The antibody fragment in this study covers a patch of helix and loop on glutamate--tRNA ligase from Alphaproteobacteria, possibly just one domain of the enzyme. The patch mixes small hydrophobic side chains, charged residues and accessible backbone.

Target sequence: MTPVIEDAAFAAAALELLPETIDADAWSAWTSAVKDKTGAKGKGLFMPLRLILTGQAHGPDMAAMIPLIGRERMIQRLKGETA

Starting heavy chain (HC) and light chain (LC): VH: DVQLQESGPSLVKPSQTLSLTCSVTGDTSNIVAWSWIRKFPGNRLEYMGYVNDEGVTYYNPSLKSRISITRDTSKNQYYLDLNSVTTEDTATYYCANGLFEYWGQGTLVTVSA VL: DIVLTQSPATLSVTPGNSVSLSCRASQSIDTSLHWYQQKSHESPRLLIKAASTRESGIPSRFSGSGSGTDFTLSINSVETEDFGMYFCQQYWSLPFTFGGGTKLEIK

Co-folded model of the target and the binder:
Amino acid sequence: MTPVIEDAAFAAAALELLPETIDADAWSAWTSAVKDKTGAKGKGLFMPLRLILTGQAHGPDMAAMIPLIGRERMIQRLKGETA
Amino acid sequence: DVQLQESGPSLVKPSQTLSLTCSVTGDTSNIVAWSWIRKFPGNRLEYMGYVNDEGVTYYNPSLKSRISITRDTSKNQYYLDLNSVTTEDTATYYCANGLFEYWGQGTLVTVSA
Amino acid sequence: DIVLTQSPATLSVTPGNSVSLSCRASQSIDTSLHWYQQKSHESPRLLIKAASTRESGIPSRFSGSGSGTDFTLSINSVETEDFGMYFCQQYWSLPFTFGGGTKLEIK
């Protein structure tokens, strides 16, 4: 999967804030932290993360998907690397 | 390459716990989650749940009170426990990675008195 | 749960002919759909991911299309090794669910 990064500063902030453990609460905690750091809200918060992690503007429930993607692949995608 | 192999009893009595092991060989450095899927007589497939490398689990709500999926990282194995089985749990059980790229060959478990 | 309905239940085809297999979702799943082949006594084999992307090593005669609720697996010029069961699977939301399958058999 090739990530889509439209805003490199946003991706860097999201990477910095990525939880150490991708557990059942990770999506909620992470998106809340990114919202607080960047001021992004709603579509401006969730769609860029979805594009980075899945390469698509629409798609599956991210809370359900990120434990299957795993932290290491998420890091690679947040850096713009195909993973 | 990655290979998955299910093992465990082929016959389990009603009310007992069905316990299966998935043994994994090969390069698993890029695999972070492990799933169990079962196929009933008549070809219906059911996703049972997963465990990931950090111990996060998901269980299909249809099984939530009866299912446990665990991992022993030192053995590169992961386990399915299904409690209180009935004849309706007779199925071929498969393990797979979380992205469904690799599947075991499956093991038939019959639940019968 | 998202229900996937596959049709027809059985397709009889002479080798060399082309077929299309249908999978319909009970709600939009965008392109979050995989196709699998399963031959007797074998594990499922991932053919097509994300509705249209052929998995590595899958012959080009297999193709997938569709989005939303209606999906098609096409097999151009069926070969004898293609006979078996075909399943669709959604990964839009948990629990992931599978279609009931289409059996492709020799006519």

Every structure and binding change here comes from computation, not experiment. Numbering is sequential along each chain, and residues without an HC or LC tag belong to the target. Each variant is built on and compared with the template, the best design so far.

LC D30N leaves predicted binding about the same. LC Asp30 grazes His58 and Gly59, while the neutral asparagine rests against Gln56, and HC Leu99 settles onto Arg73. These contacts bring no clear benefit, so the aspartate stays.

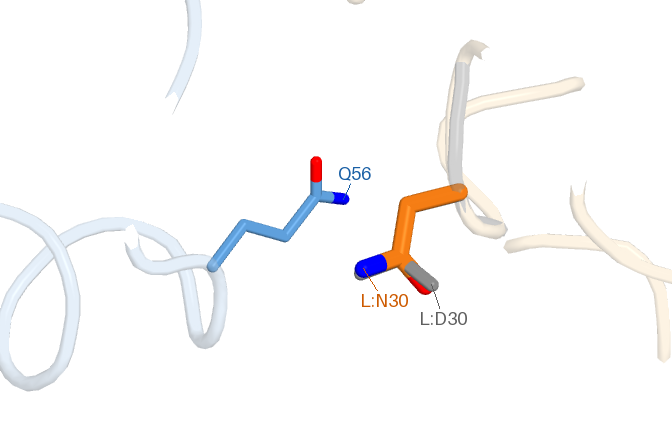
LC D30N beside Gln56, with the old side chain in gray (overlaid on the new pose), the new one in orange and the target in blue. Here and below, any dashes link polar atoms that lie close in one sampled model; the text goes by what most predictions agree on, which may be fewer bonds.

With HC L99E, predicted binding is weaker. HC Leu99 lightly touches Leu68 and Arg73. Glutamate could in principle pair with the arginine, but no reliable pose emerges, perhaps because charge sits poorly beside Leu68.

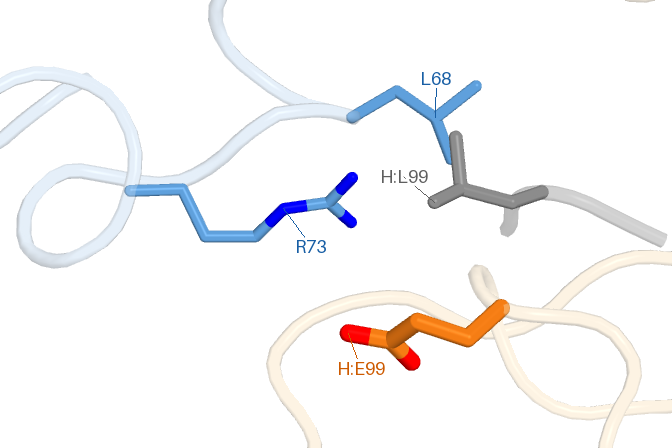
HC L99E with Leu68 and Arg73.

HC Y50N is predicted to be damaging. The ring of HC Tyr50, in CDR-H2, lies against Pro67 and Leu68 on a target helix. Asparagine leaves the pose uncertain and is probably too small and polar to cover that greasy pair.

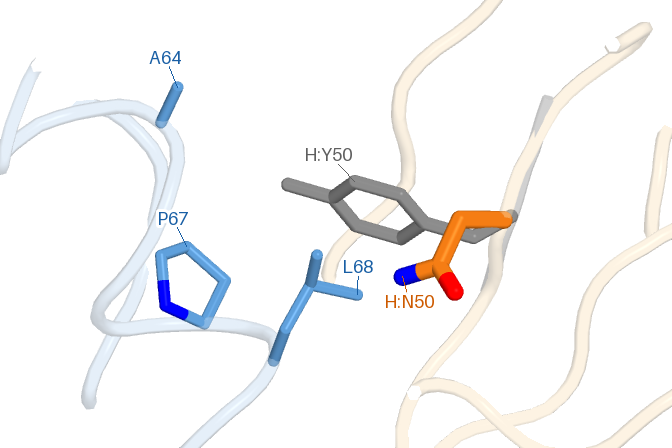
HC Y50N overlaid on the template's pose, near Ala64, Pro67 and Leu68.

Together, HC V32F and LC W92Y are computed to be favorable. HC Val32 only skims Pro67 through Gly70, whereas phenylalanine presses on Leu68, Ile69 and Gly70. LC Tyr92 packs on Pro60 and Asp61 instead of Gly59 and Pro60, keeping the backbone-to-backbone hydrogen bond with Asp61. Meanwhile HC Glu54 gains packing on Gly70 and Arg71 and a bond to the Arg71 backbone, and LC Phe96 leaves Leu68. Neither mutation can be credited alone, and both enter the template.

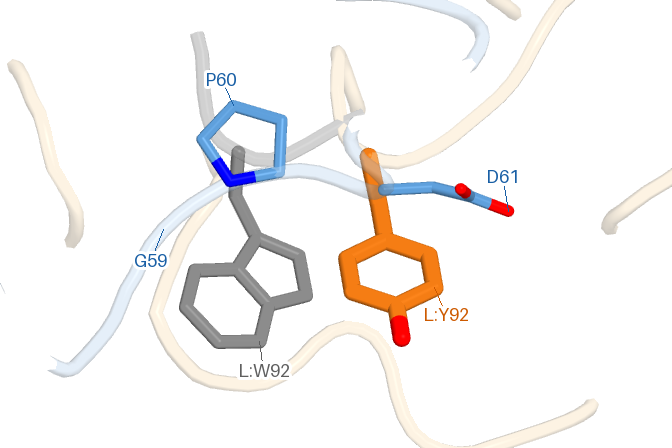
LC W92Y with Gly59, Pro60 and Asp61.

LC S32D makes predicted binding much weaker. LC Ser32 sits against Pro60, and with aspartate the complex cannot be placed confidently. A carboxylate may be unwelcome against the proline ring, with the acidic Asp61 next door.

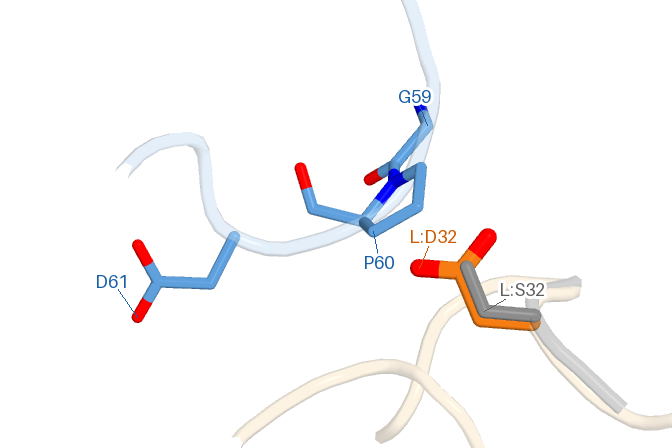
LC S32D overlaid on the template's pose, near Gly59, Pro60 and Asp61.

HC Y50K is computed to be highly unfavorable, and no dependable pose is found. Lysine has length but no flat face, and Pro67 and Leu68 offer its charge no partner, which may explain why it cannot replace the ring.

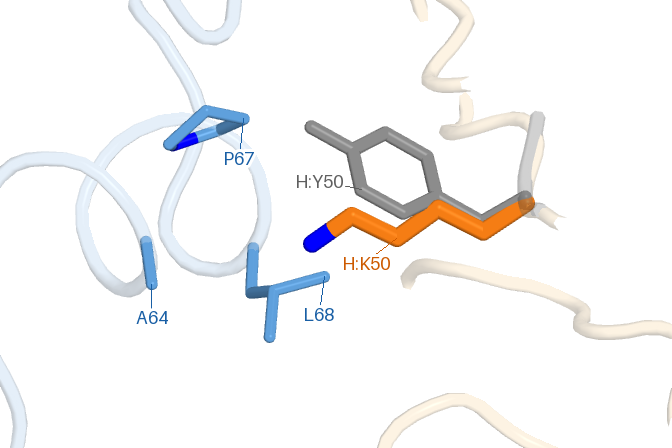
HC Y50K overlaid on the template's pose, near Ala64, Pro67 and Leu68.

Combining HC Y50F with HC E54F is predicted to be very damaging. The first keeps a ring for Pro67 and Leu68 but drops the hydroxyl. The second removes a glutamate that now hydrogen-bonds to the backbone of Arg71 and Glu72, something a phenyl ring cannot do. The pose is unresolved, and either change could be responsible.

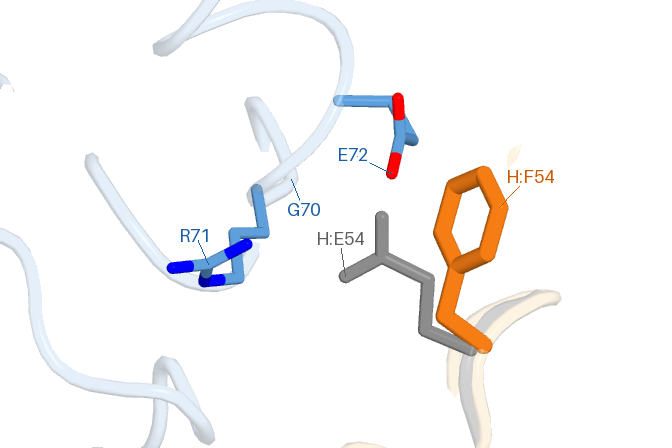
HC E54F overlaid on the template's pose, near Gly70, Arg71 and Glu72.

Predicted binding is also far weaker for HC Y50L with LC F96R. Leucine offers Pro67 and Leu68 a smaller hydrophobic surface, while arginine brings charge to where LC Phe96 meets Ala64. Both are plausible liabilities, but the paired change, with no trustworthy pose, cannot separate them.

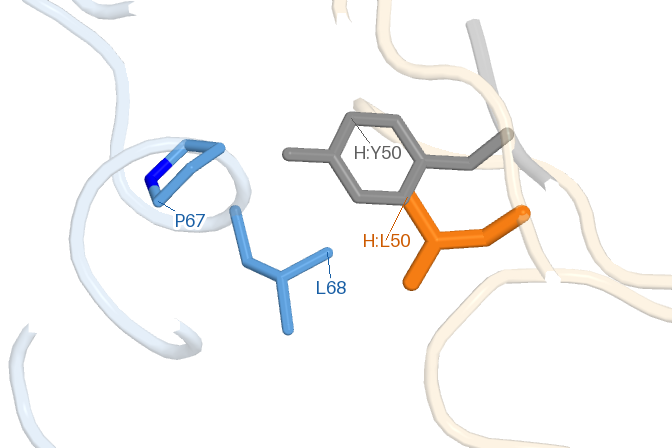
HC Y50L with Pro67 and Leu68.

LC D30P plus LC L94T is computed to be strongly unfavorable, again without a settled pose. In this template LC Asp30 hydrogen-bonds to the Gly59 backbone and LC Leu94 packs on Ala64. Proline removes the polar side chain and may distort CDR-L1, while threonine shortens the reach toward Ala64.

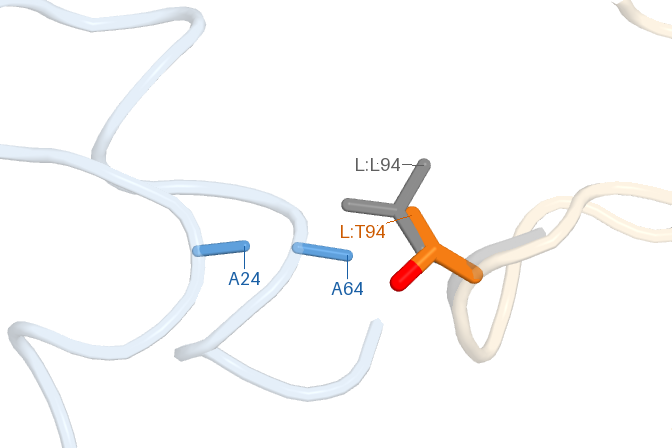
LC L94T overlaid on the template's pose, near Ala24 and Ala64.

For HC Y58E with LC F96G, predicted binding is much weaker. HC Tyr58 only brushes Ala24, and LC Phe96 leans on Ala64. No convincing pose forms without the two rings. Glycine could leave a cavity, and glutamate adds an acid in the neighborhood of Asp23, so the cause remains open.

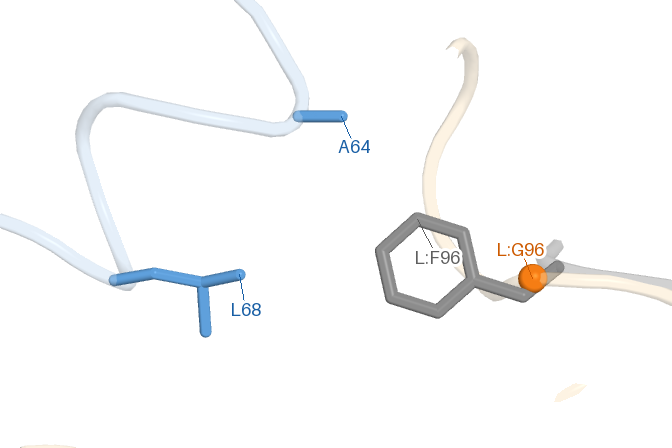
LC F96G overlaid on the template's pose, near Ala64 and Leu68.

HC F32T is predicted to be advantageous. The phenylalanine's packing on Leu68, Ile69 and Gly70 gives way to a hydrogen bond from threonine to the Leu68 backbone. Carbonyls near a helix end often lack partners, so a short hydroxyl-bearing side chain may suit this spot better than bulk. HC Thr32 joins the template.

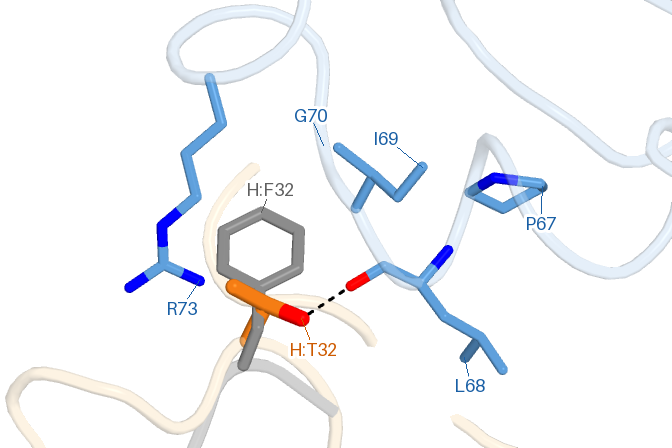
HC F32T with Pro67, Leu68, Ile69, Gly70 and Arg73.

HC N30L gives weaker predicted binding. HC Asn30 makes only glancing contact with Arg73, and leucine makes no lasting contact at all. A polar residue may fit this edge better, though so light a contact explains little.

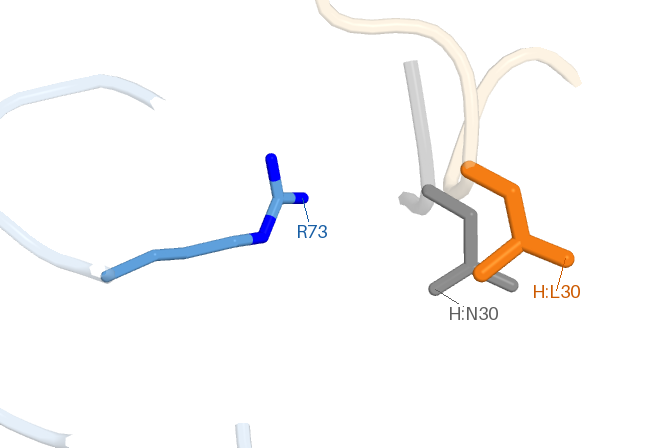
HC N30L near Arg73.

HC G98Y is predicted to be tolerated, with no clear gain. Where glycine scarcely reaches Leu68, tyrosine packs on it and hydrogen-bonds to the Ala64 backbone. HC Tyr58 also meets Ala24, but HC Tyr50 loses Leu68. One ring seems to take over from another, and the template keeps glycine.

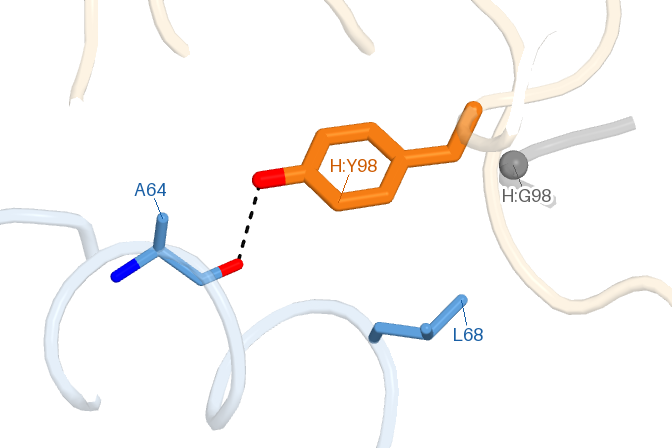
HC G98Y with Ala64 and Leu68.

The pair HC E54G and LC D30S is computed to be unfavorable. HC Glu54 gives up its packing on Gly70 and Arg71 and its bonds to the Arg71 and Glu72 backbone. LC Ser30 loses what is now only a faint touch on His58 and Gly59. New contacts from HC Asn30 to Arg73 and HC Thr32 to Ile69 do not compensate. The glutamate looks the larger loss, although it is not tested alone.

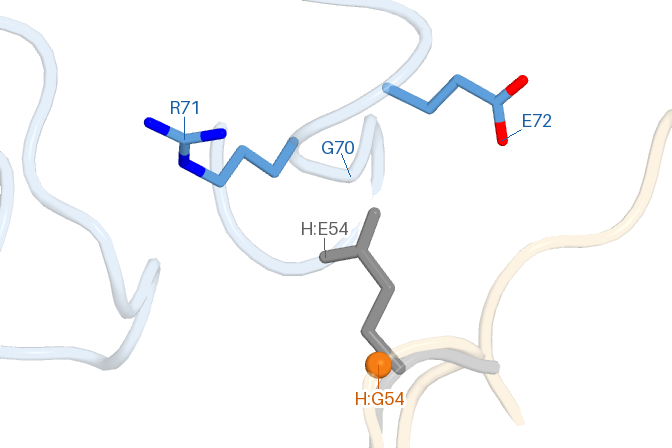
HC E54G with Gly70, Arg71 and Glu72.

Predicted binding hardly changes with LC L94N. Asparagine just grazes Ala64, where leucine packs, while HC Val56 picks up Ile22. Close hydrophobic contact here appears dispensable, but the template retains leucine.

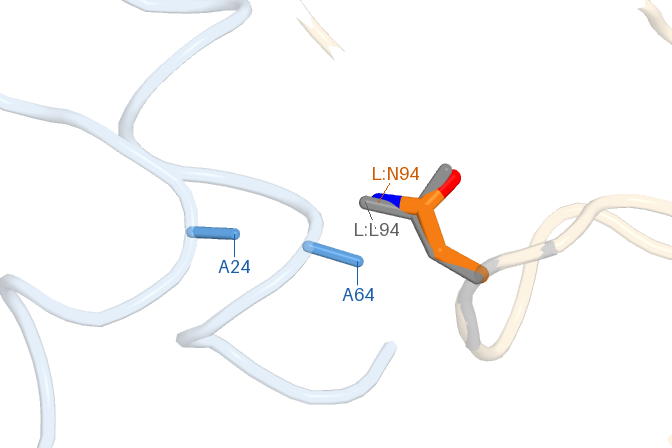
LC L94N with Ala24 and Ala64.

HC T32Y is predicted to be damaging. Tyrosine packs on Arg73 and hydrogen-bonds to it, but forfeits threonine's bond to the Leu68 backbone. Both rings tried here trail threonine, suggesting that its short-range bond is worth more than their extra surface.

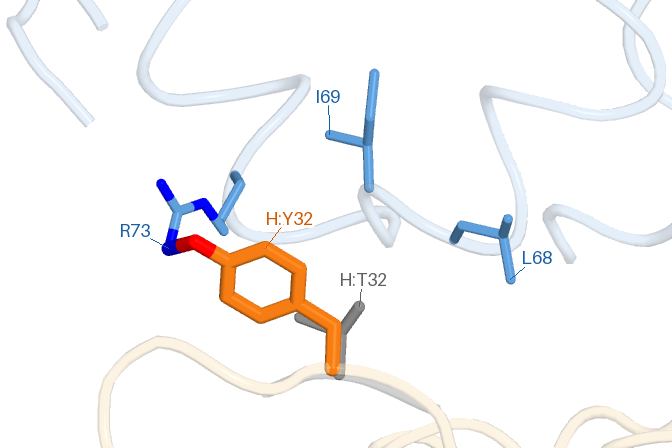
HC T32Y with Leu68, Ile69 and Arg73.

With HC F100L, predicted binding is stronger. Neither side chain holds a steady contact with the target, but neighboring HC Leu99 now packs on Leu68. The effect is presumably indirect, with the smaller residue letting CDR-H3 settle differently. The mutation is carried forward.

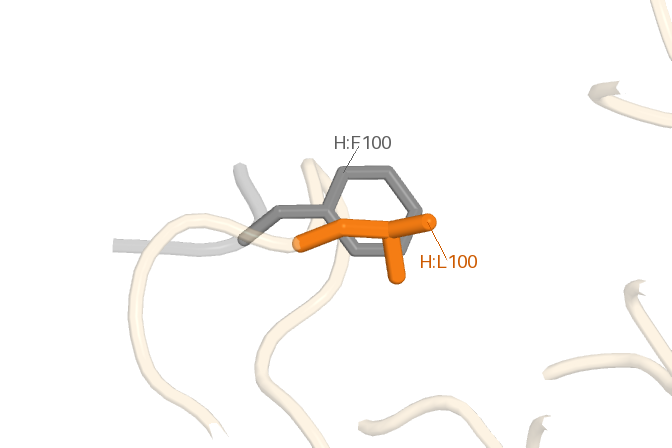
HC F100L, with no target residue close enough to draw.

LC L94R is computed to be highly unfavorable. Arginine still packs on Ala64, and LC Tyr92 gains Gly59 while LC Phe96 regains Leu68. However, HC Glu54 loses its Gly70 packing and its bond to the Glu72 backbone. Since asparagine is tolerated here, arginine's length or charge may be shifting the whole binder.

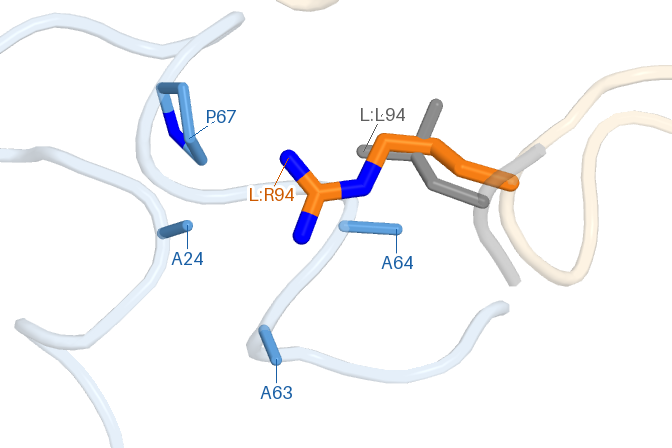
LC L94R with Ala24, Ala63, Ala64 and Pro67.

The best design overall carries HC V32T (by way of phenylalanine), HC F100L and LC W92Y. Its predicted binding is far stronger than at the start, and its interface is modelled with confidence.

Final sequences: VH: DVQLQESGPSLVKPSQTLSLTCSVTGDTSNITAWSWIRKFPGNRLEYMGYVNDEGVTYYNPSLKSRISITRDTSKNQYYLDLNSVTTEDTATYYCANGLLEYWGQGTLVTVSA VL: DIVLTQSPATLSVTPGNSVSLSCRASQSIDTSLHWYQQKSHESPRLLIKAASTRESGIPSRFSGSGSGTDFTLSINSVETEDFGMYFCQQYYSLPFTFGGGTKLEIK

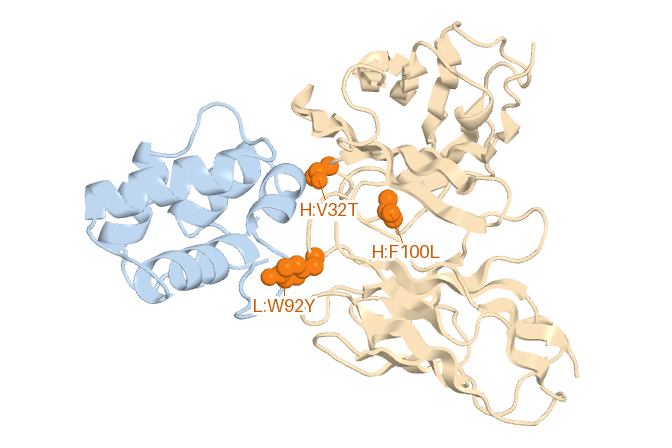
The final complex, with the target in pale blue, the binder in pale orange and side chains that differ from the start as orange spheres.

The predictions favor a binder that covers Pro67 and Leu68 with hydrophobic side chains and hydrogen-bonds to the backbone around them. HC Tyr50 and HC Leu99 supply the cover, apparently helped by leucine at HC 100. Polar side chains reach the backbone: HC Thr32 at Leu68, HC Asn52 at Pro67, and HC Glu54 at Arg71 and Glu72, despite the like charge of Glu72. On the adjacent loop, LC Tyr91 and LC Tyr92 set rings against Pro60, with LC Tyr92 also bonding backbone to backbone with Asp61. Ala64 accepts leucine or asparagine at LC 94.

The models disfavor charge beside these nonpolar spots, whether at HC 50, HC 99, LC 32 or LC 94. They also prefer threonine to a ring at HC 32 and asparagine to leucine at HC 30. Every variant replacing HC Tyr50, HC Glu54 or LC Phe96 has weaker predicted binding, so these are best kept, though the latter two are only changed alongside other mutations.